Designing a nanobody against a halobacterial winged helix-turn-helix domain

How does a protein grip a surface where acidic side chains sit among hydrophobic ones? Carboxylates need water, hydrogen bond donors or positive charges, while their nonpolar neighbours favor burial. This site, on a winged helix-turn-helix DNA-binding domain from Halobacteria, poses both demands.

Target sequence: MDQTTTIKTSRISIELRDVDEEILWLLLEGRCTPRYLAGEIGVVQQYISQRLSRLVENDVVTKVDRGLYELPDEYRQEVTADE

Starting nanobody sequence: QVQLQESGGGLVQPGGSLRLSCAASGSISSRNPRGWYRQTPGNQRELVATITSSGRARYADSLKGRFTISRENAENTVYLQMNSLKPEDTAIYYCKYLEFRGNIILPLYWGQGTQVTVSS

Predicted starting complex, target first:
């Protein structure tokens, strides 16, 4: 099986905003809805939905169903400090 | 290879303070966003605080006002200042980072953790 701990794509070209970073931190804990993210981050839901669309376009986030988002599994693997 | 080194834990009395450090080495950008998590016995890891690449901090609601996350870019180090410590803050504290330059490589790395024990 291929080592998938580091993933690069030519399609990742966006500059992440602070809200994007906060979204990614919350998605590390599990699947999230835009409503949940908006409440936790403290911004309007429409803005969260806009940022999620950009993250999905760039393959940073996966839309698993209407209104449900997650990080791809390869982005959530853990590695210890010493190999 | 990405390396994070947590330090600054220890034994303190209730009401005491500790400052945890998360030093990054290797190819990690000094501006990478980082976060602190903690794990108490019998519980899942919980998010404590995060700091964005621009320095914007966010905290778990229950910890607001007692903990402060900050960044020192010259030393590629993120700190967690913990004040007014309580026995329920006893946990192993872990640092995690997000990679975001060019191609996004999300954090796959936890450090070994640093033990914080608050007891009389």
């Amino acid at each position: 099986m291929d080592q998938t701990t580091t993933i690069k794509t030519s399609r990742i070209s966006i500059e992440l905003r602070d809200v994007d970073e906060e979204i990614l931190w919350l998605l590390l804990e599990g699947r999230c809805t835009p409503r949940y993210l908006a409440g936790e981050i403290g911004v309007v839901q429409q803005y969260i939905s806009q940022r999620l669309s950009r993250l999905v376009e760039n393959d940073v986030v996966t839309k698993v169903d209407r209104g449900l988002y997650e990080l791809p599994d390869e982005y959530r693997q853990e590695v210890t400090a010493d190999e | 290879q990405v390396q994070l080194q947590e330090s600054g834990g220890g034994l303190v009395q209730p009401g005491g303070s500790l400052r945890l450090s998360c030093a990054a080495s290797g190819s990690i950008s000094s501006r990478n966003p980082r976060g602190w998590y903690r794990q108490t016995p019998g519980n899942q890891r919980e998010l404590v605080a995060t700091i964005t690449s621009s320095g914007r901090a966010r905290y778990a609601d229950s910890l607001k006002g007692r903990f402060t996350i900050s960044r020192e870019n010259a030393e590629n180090t993120v700190y967690l200042q913990m004040n007014s410590l309580k026995p329920e803050d006893t946990a192993i504290y872990y640092c995690k980072y997000l990679e975001f330059r060019g191609n996004i490589i999300l954090p796959l790395y936890w450090g070994q953790g640093t033990q914080v024990t608050v007891s009389s």

Every structure and binding effect here is computed rather than measured. Numbering runs sequentially along each chain and follows no antibody scheme.

At the start, the binder's CDR2 loop faces the target's Asp18, Glu21, Glu22 and Glu40, and CDR1 also touches Glu21. CDR3 covers target Leu16, Trp25 and Tyr75, with framework residues joining in at Trp25. Each variant adds mutations to the baseline, the best binder design so far, and only a predicted gain is carried forward.

1. What follows from Arg34 to Met in CDR1 with Thr52 to Arg in CDR2? Arg34 grazes target Trp25, while Thr52 hydrogen bonds to target Asp18 and touches Glu21. Predicted binding is weaker, and no reliable bound arrangement emerges. Arginine may be too long for the threonine's place despite its suitable charge, though either mutation could be responsible.

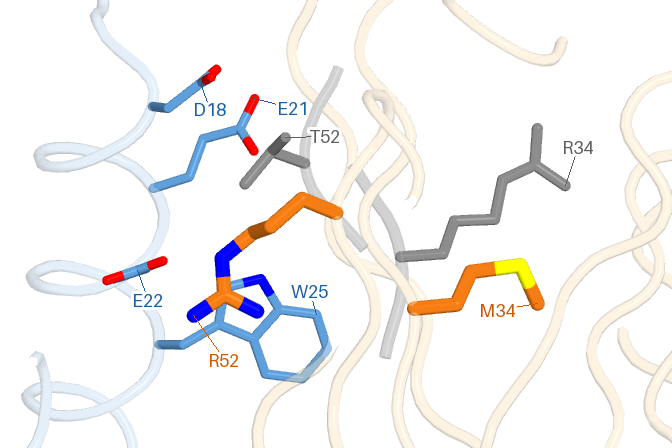
Thr52 to Arg and Arg34 to Met near target Asp18, Glu21 and Trp25, with old side chains gray, new ones orange and target residues blue. Throughout, dashed lines are the polar contacts of just the one model drawn; only those that persist from model to model count as bonds in the text.

2. CDR2's Arg58 forms a salt bridge with target Glu40, and CDR3's Leu108 rests against target Tyr75 and Arg76. What do Arg58 to Asn and Leu108 to His do? Predicted affinity is about the same. The binder shifts, with Asn58 hydrogen bonding to the target's Glu40 backbone and His108 meeting target Glu78, which loses its salt bridge to binder Arg45. New contacts may offset lost ones.

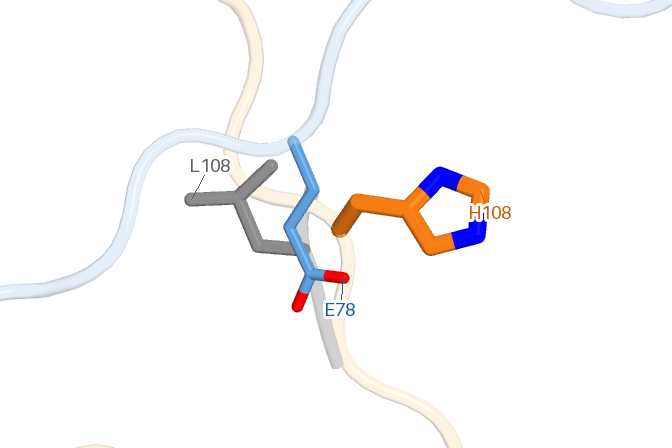
Leu108 to His beside target Glu78, with the old binder overlaid on the new pose.

3. What if Leu108 to His comes with Leu106 to Ile, replacing two CDR3 leucines that touch target Tyr75? Predicted binding is essentially unchanged. Ile106 has no lasting contact, while His108 lies against target Gln77 and Glu78 and hydrogen bonds to the backbone of Arg76, Gln77 and Val79. These bonds may only repay the cost of displacing water.

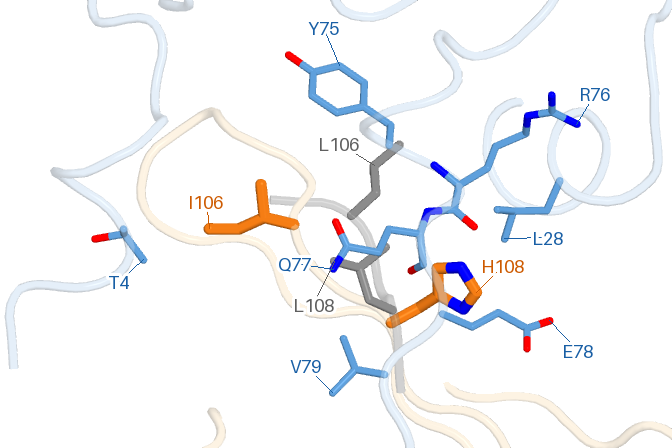
Leu108 to His and Leu106 to Ile near target Leu28 and Tyr75 through Val79.

4. How does the binder respond to Gly35 to Phe with Arg58 to His? Gly35, in CDR1, brushes target Trp25, and Arg58 pairs with target Glu40. The result is a predicted loss, with no dependable model of the complex. Since position 58 has accepted asparagine, crowding by the ring at 35 is a plausible cause.

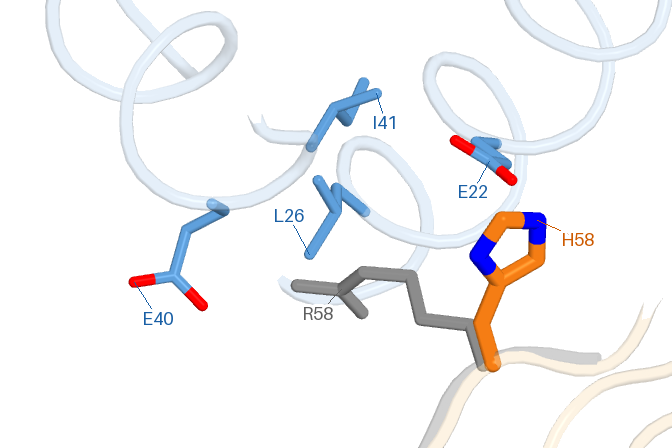
Arg58 to His near target Glu22, Glu40 and Ile41, with the variant overlaid on the earlier pose.

5. In CDR3, Ile105 just reaches target Lys8, and Pro107 skims target Gln77. What comes of Ile105 to Pro with Pro107 to Gly? Predicted affinity holds level. The binder repositions, placing Pro105 against target Val60 and Tyr75 and binder Asn103 against target Ile14. The added contacts do not explain the flat result.

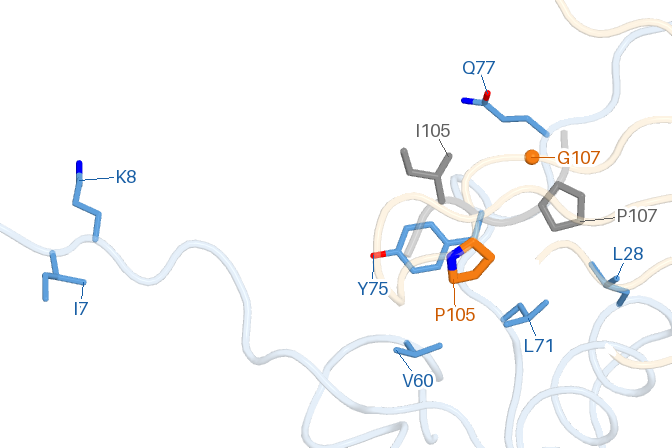
Ile105 to Pro and Pro107 to Gly near target Lys8, Val60, Tyr75 and Gln77.

6. What is the effect of Ile104 to Leu with Leu106 to Met, where Ile104 touches target Ile12 and Leu16, and Leu106 touches target Tyr75? Predicted binding stays comparable. In a shifted complex, Met106 keeps the Tyr75 contact, while Leu104 only grazes target Val60 and Tyr75. This part of CDR3 seems to accommodate different hydrophobic shapes.

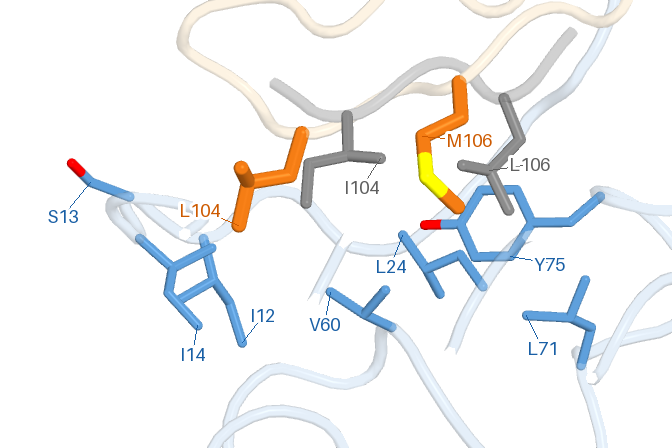
Ile104 to Leu and Leu106 to Met near target Ile12, Val60 and Tyr75.

7. CDR2's Thr52 hydrogen bonds to target Asp18, and its neighbour Ser53 holds target Glu21 through both backbone and side chain. How do Thr52 to Glu and Ser53 to Tyr fare? They are predicted to weaken binding, and the binder's placement becomes uncertain. Glutamate probably repels the nearby carboxylates, and tyrosine may not fit where serine does.

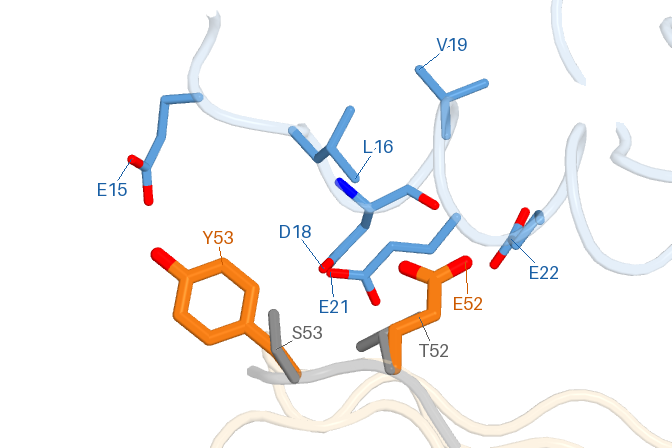
Thr52 to Glu and Ser53 to Tyr near target Asp18, Glu21 and Glu22, overlaid on the earlier pose.

8. What happens with Arg34 to Tyr and Leu108 to Tyr? Arg34 scarcely meets target Trp25, while Leu108 lies on target Tyr75 and Arg76. Predicted affinity increases, and this variant becomes the baseline. The binder shifts, and Tyr108 spans target Leu28 and Arg76 through Glu78, pairing its backbone with those of Gln77 and Val79. Binder Arg31 also gains contacts with target Leu16 and Glu21. Tyr34 remains peripheral, so the broad packing of Tyr108 is the likelier cause, although neither mutation is tested alone.

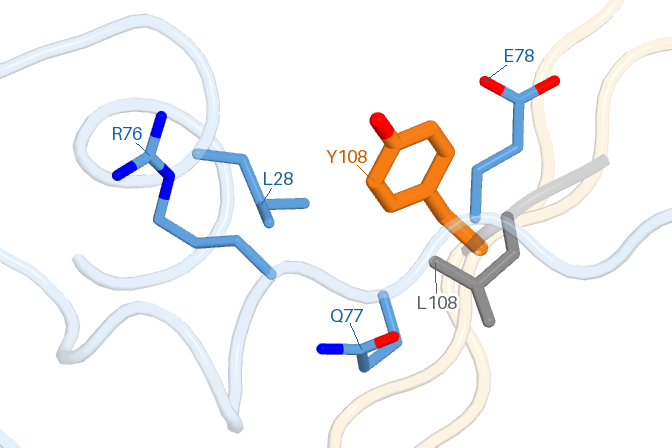
Leu108 to Tyr near target Leu28 and Arg76 through Glu78, with the old binder overlaid on the new pose.

9. CDR1's Pro33 now touches target Glu21 and Trp25, and CDR3's Phe100 sits among target Leu16, Glu21 and Leu24. What do Pro33 to Ala and Phe100 to Lys bring? They bring a large predicted loss, without a trustworthy bound structure. Lysine could suit the glutamate, but it probably replaces a ring poorly between two leucines, and alanine offers less packing surface.

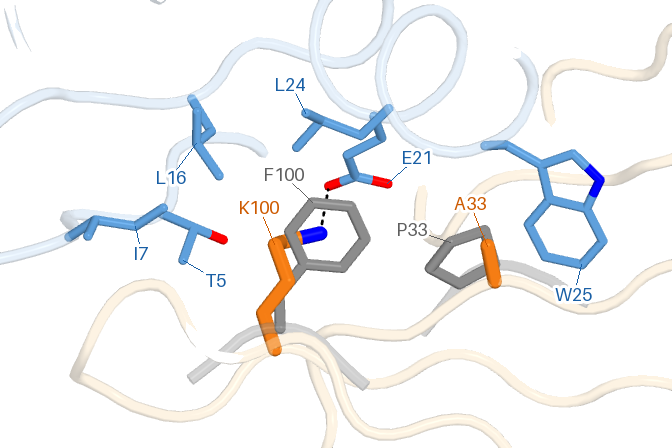
Phe100 to Lys and Pro33 to Ala near target Leu16, Glu21, Leu24 and Trp25.

10. What about Pro33 to Gln with Gly35 to Arg, where the proline leans on target Glu21 and Trp25 and the glycine lightly touches Trp25? Predicted binding is much weaker, and the new contacts cannot be assigned. There may be no room for arginine beside the tryptophan, and glutamine may be too polar to cover it.

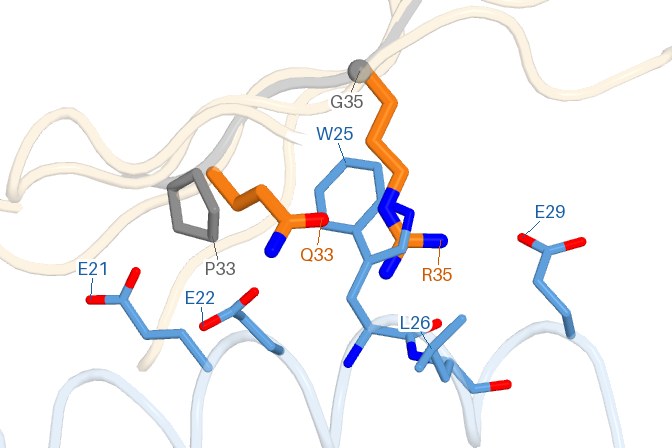
Pro33 to Gln and Gly35 to Arg near target Glu21, Trp25 and Glu29, overlaid on the earlier pose.

11. How do Gly35 to Met and Ser53 to Phe compare with the baseline, where Gly35 borders target Trp25 and Ser53 hydrogen bonds to target Glu21? Predicted affinity decreases sharply, leaving no convincing docked position. Phenylalanine has no hydroxyl to offer the carboxylate, and both mutations add bulk where space is probably tight.

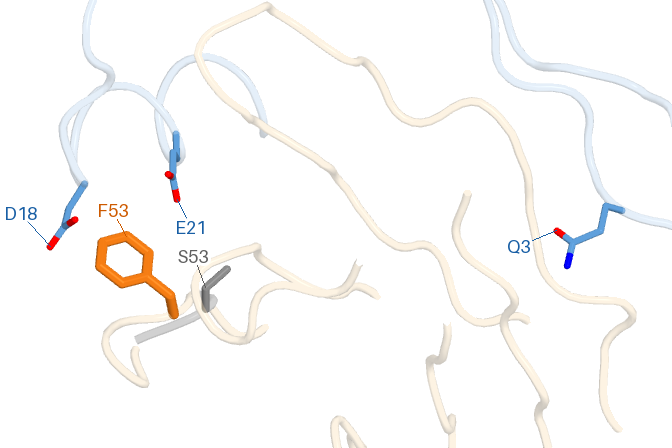
Ser53 to Phe near target Gln3, Asp18 and Glu21.

12. Binder Arg58 hydrogen bonds to the target's Glu40 backbone, and CDR3's Leu98 nestles against target Trp25 and Leu28. What results from Arg58 to Met with Leu98 to Lys? The pair is predicted to weaken binding greatly, and the complex is poorly defined. Burying a charge on that hydrophobic patch is a likely cost, perhaps compounded by removing arginine's hydrogen bond donors.

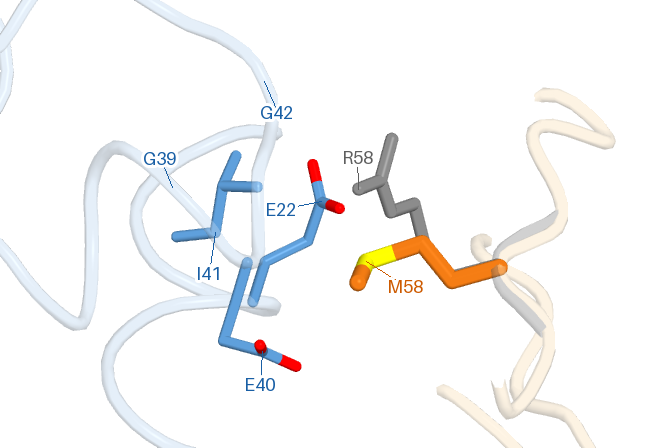
Arg58 to Met near target Glu22, Glu40 and Ile41, overlaid on the earlier pose.

13. What do Ser30 to Arg and Leu106 to Glu change, given that Ser30 in CDR1 brushes target Thr5 and Leu106 now touches target Leu24? There is no clear predicted gain or loss. Neither new residue keeps a stable contact, and the binder shifts, gaining some packing but losing the salt bridge from its Lys96 to target Glu29. Both new charges may simply stay in water.

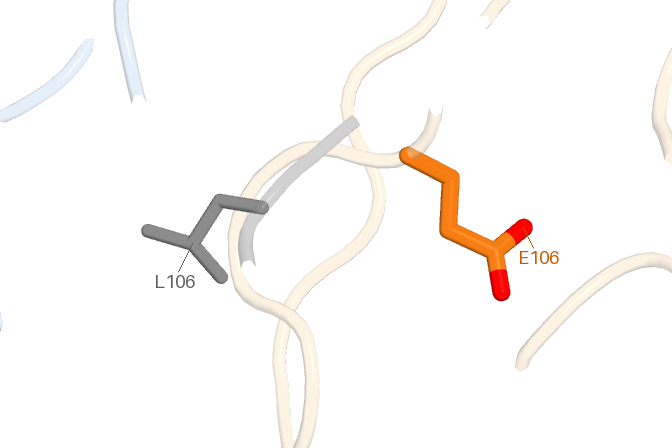
Leu106 to Glu, with the old binder overlaid on the new pose and no target residue near enough to draw.

14. With Ser53 bonded to target Glu21 and Leu98 set against target Trp25 and Leu28, what follows from Ser53 to Gly and Leu98 to Phe? The predicted loss is large, and the binder cannot be placed reliably. Glycine removes a hydroxyl, and phenylalanine, though hydrophobic, may be too bulky for the leucine's space. Either could account for the result.

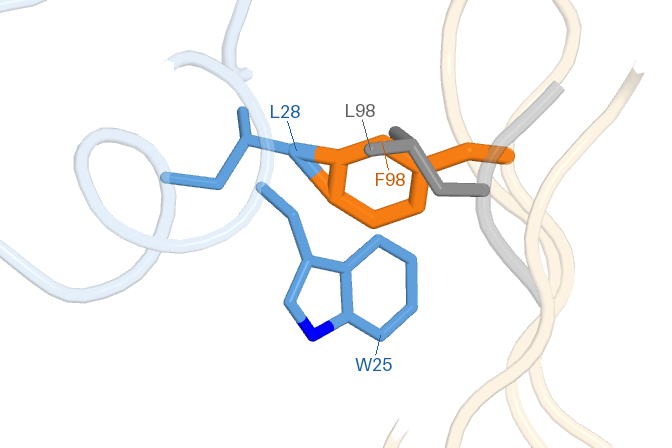
Leu98 to Phe beside target Trp25 and Leu28.

15. Where do Ile104 to Ala and Ile105 to Leu lead? Ile104 now rests on target Tyr75, while Ile105 only skims target Glu74, Tyr75 and Gln77. Predicted binding is much stronger, and both mutations enter the baseline. Ala104 fits against target Asp59, Val60 and Tyr75, and Leu105 against target Ile7 and Tyr75. Binder Gly102 gains a backbone hydrogen bond with target Ile12, and binder Thr52 regains its bond to target Asp18. Together the mutations may let CDR3 settle more closely.

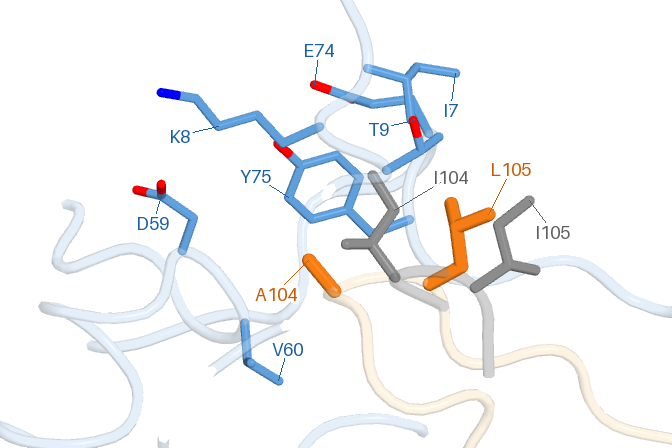
Ile104 to Ala and Ile105 to Leu near target Ile7, Asp59, Val60 and Tyr75.

16. Binder Thr52 bonds to target Asp18 and touches Glu22, while binder Phe100 contacts target Leu16, Glu21 and Leu24. How do Thr52 to Met and Phe100 to Tyr perform? Predicted affinity decreases steeply. Met52 lies along target Glu21, Glu22 and Trp25 without the Asp18 bond, and Tyr100 trades target Leu24 for Thr5. Removing a hydroxyl from an acidic site and adding one near leucines may both be costly.

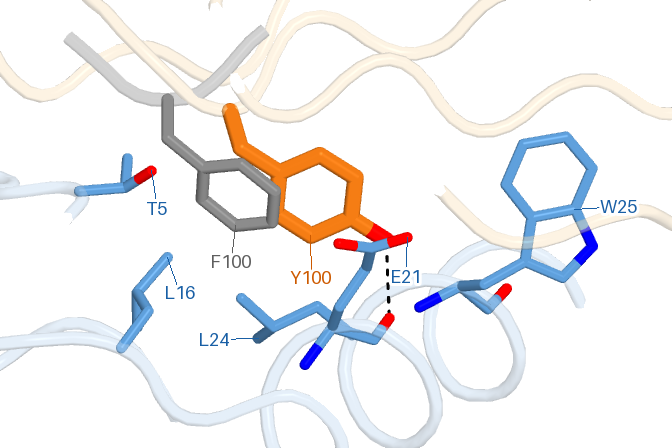
Phe100 to Tyr near target Thr5, Leu16, Glu21 and Leu24.

17. What does Pro33 to Met do alone, at a position touching target Glu21 and Trp25? It is predicted to strengthen binding and joins the baseline. Met33 keeps both contacts and adds target Glu22, while binder Leu106 gains a backbone hydrogen bond with target Gln77. The longer, flexible nonpolar side chain probably covers this face of the helix more fully.

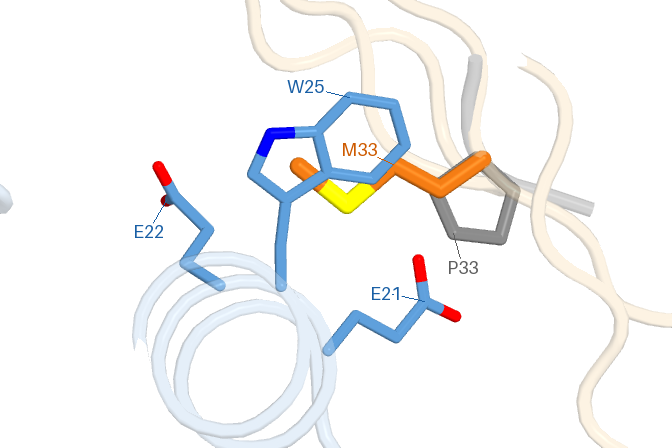
Pro33 to Met beside target Glu21, Glu22 and Trp25.

18. CDR1's Arg31 bonds to the target's Leu16 backbone and forms a salt bridge with Glu21, while binder Ala104 touches target Val60 and Tyr75. What comes of Arg31 to Lys with Ala104 to Ile? Predicted affinity stays much the same. Lys31 keeps only the backbone bond, and Ile104 retains alanine's contacts while adding packing and a backbone bond with target Ser10. The changes may cancel.

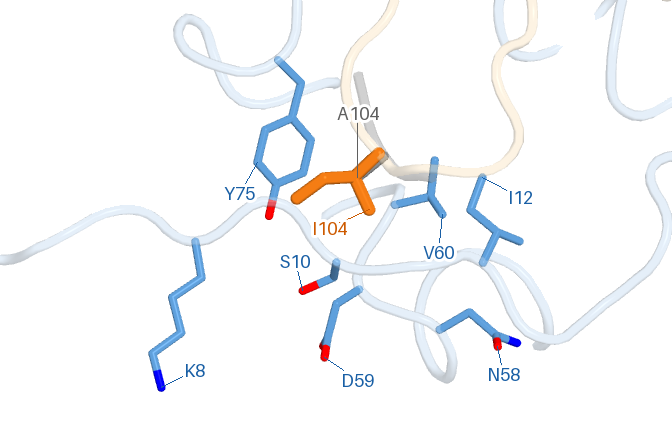
Ala104 to Ile near target Ser10, Val60 and Tyr75.

19. What if Ala104 to Ile, beside target Val60 and Tyr75, accompanies Arg58 to Asn, whose arginine now forms salt bridges with target Glu22 and Glu40? Predicted binding is effectively unchanged. Asn58 hydrogen bonds to target Glu22 and touches Ile41, Ile104 again bonds to the target's Ser10 backbone, and binder Leu105 leaves Tyr75. A neutral donor seems sufficient at 58, and alanine appears dispensable at 104.

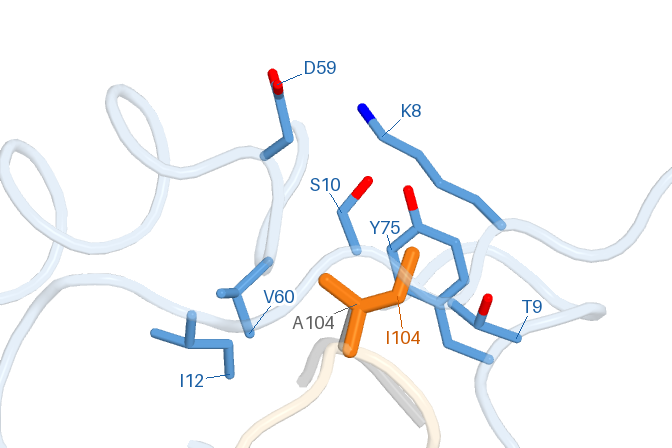
Ala104 to Ile near target Thr9, Ser10, Val60 and Tyr75.

The best design overall is variant 17, which carries Pro33 to Met, Arg34 to Tyr, Ile104 to Ala, Ile105 to Leu and Leu108 to Tyr. Its predicted binding is much stronger than the starting nanobody's, and its interface is modelled with confidence.

Final sequence: QVQLQESGGGLVQPGGSLRLSCAASGSISSRNMYGWYRQTPGNQRELVATITSSGRARYADSLKGRFTISRENAENTVYLQMNSLKPEDTAIYYCKYLEFRGNALLPYYWGQGTQVTVSS

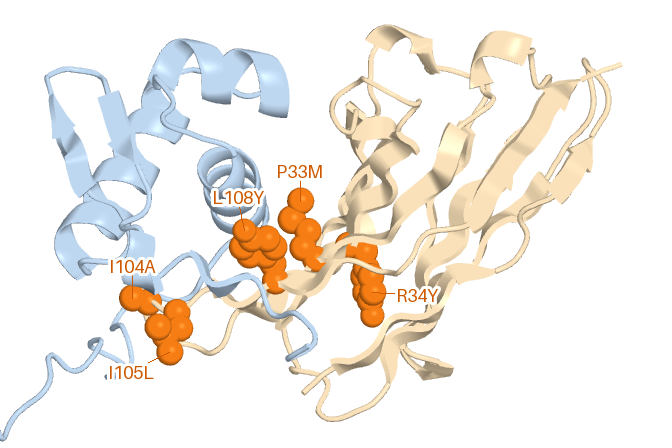
The final complex, with the target pale blue, the binder pale orange and side chains that differ from the start as orange spheres.

What, then, does this target want from a binder? Opposite its Asp18 and Glu21, the predictions favor small hydroxyl side chains, supplied by binder Thr52, Ser53 and Ser54. Binder Arg31, Arg56, Arg58 and Lys96 pair with the surrounding glutamates, although lysine at 31 and asparagine at 58 are tolerated.

Over target Leu16, Leu24, Trp25 and Leu28, the predictions favor closely fitted nonpolar side chains: binder Met33, Leu98 and Phe100, with Gly35 left small. Around the target's Tyr75 through Val79, they favor the binder's Ala104 and Leu105 pair and its Tyr108, with backbone hydrogen bonds along the target strand. Binder positions 104 and 106 accept several side chains.

The predictions disfavor bulk at binder position 35, long side chains at 52, replacing the serine at 53, and charge or extra size at 98 and 100. These warnings all come from paired mutations, so each position's share is inferred. Even on this acidic surface, added positive charge brings no predicted gain in these variants, and local fit appears to matter more.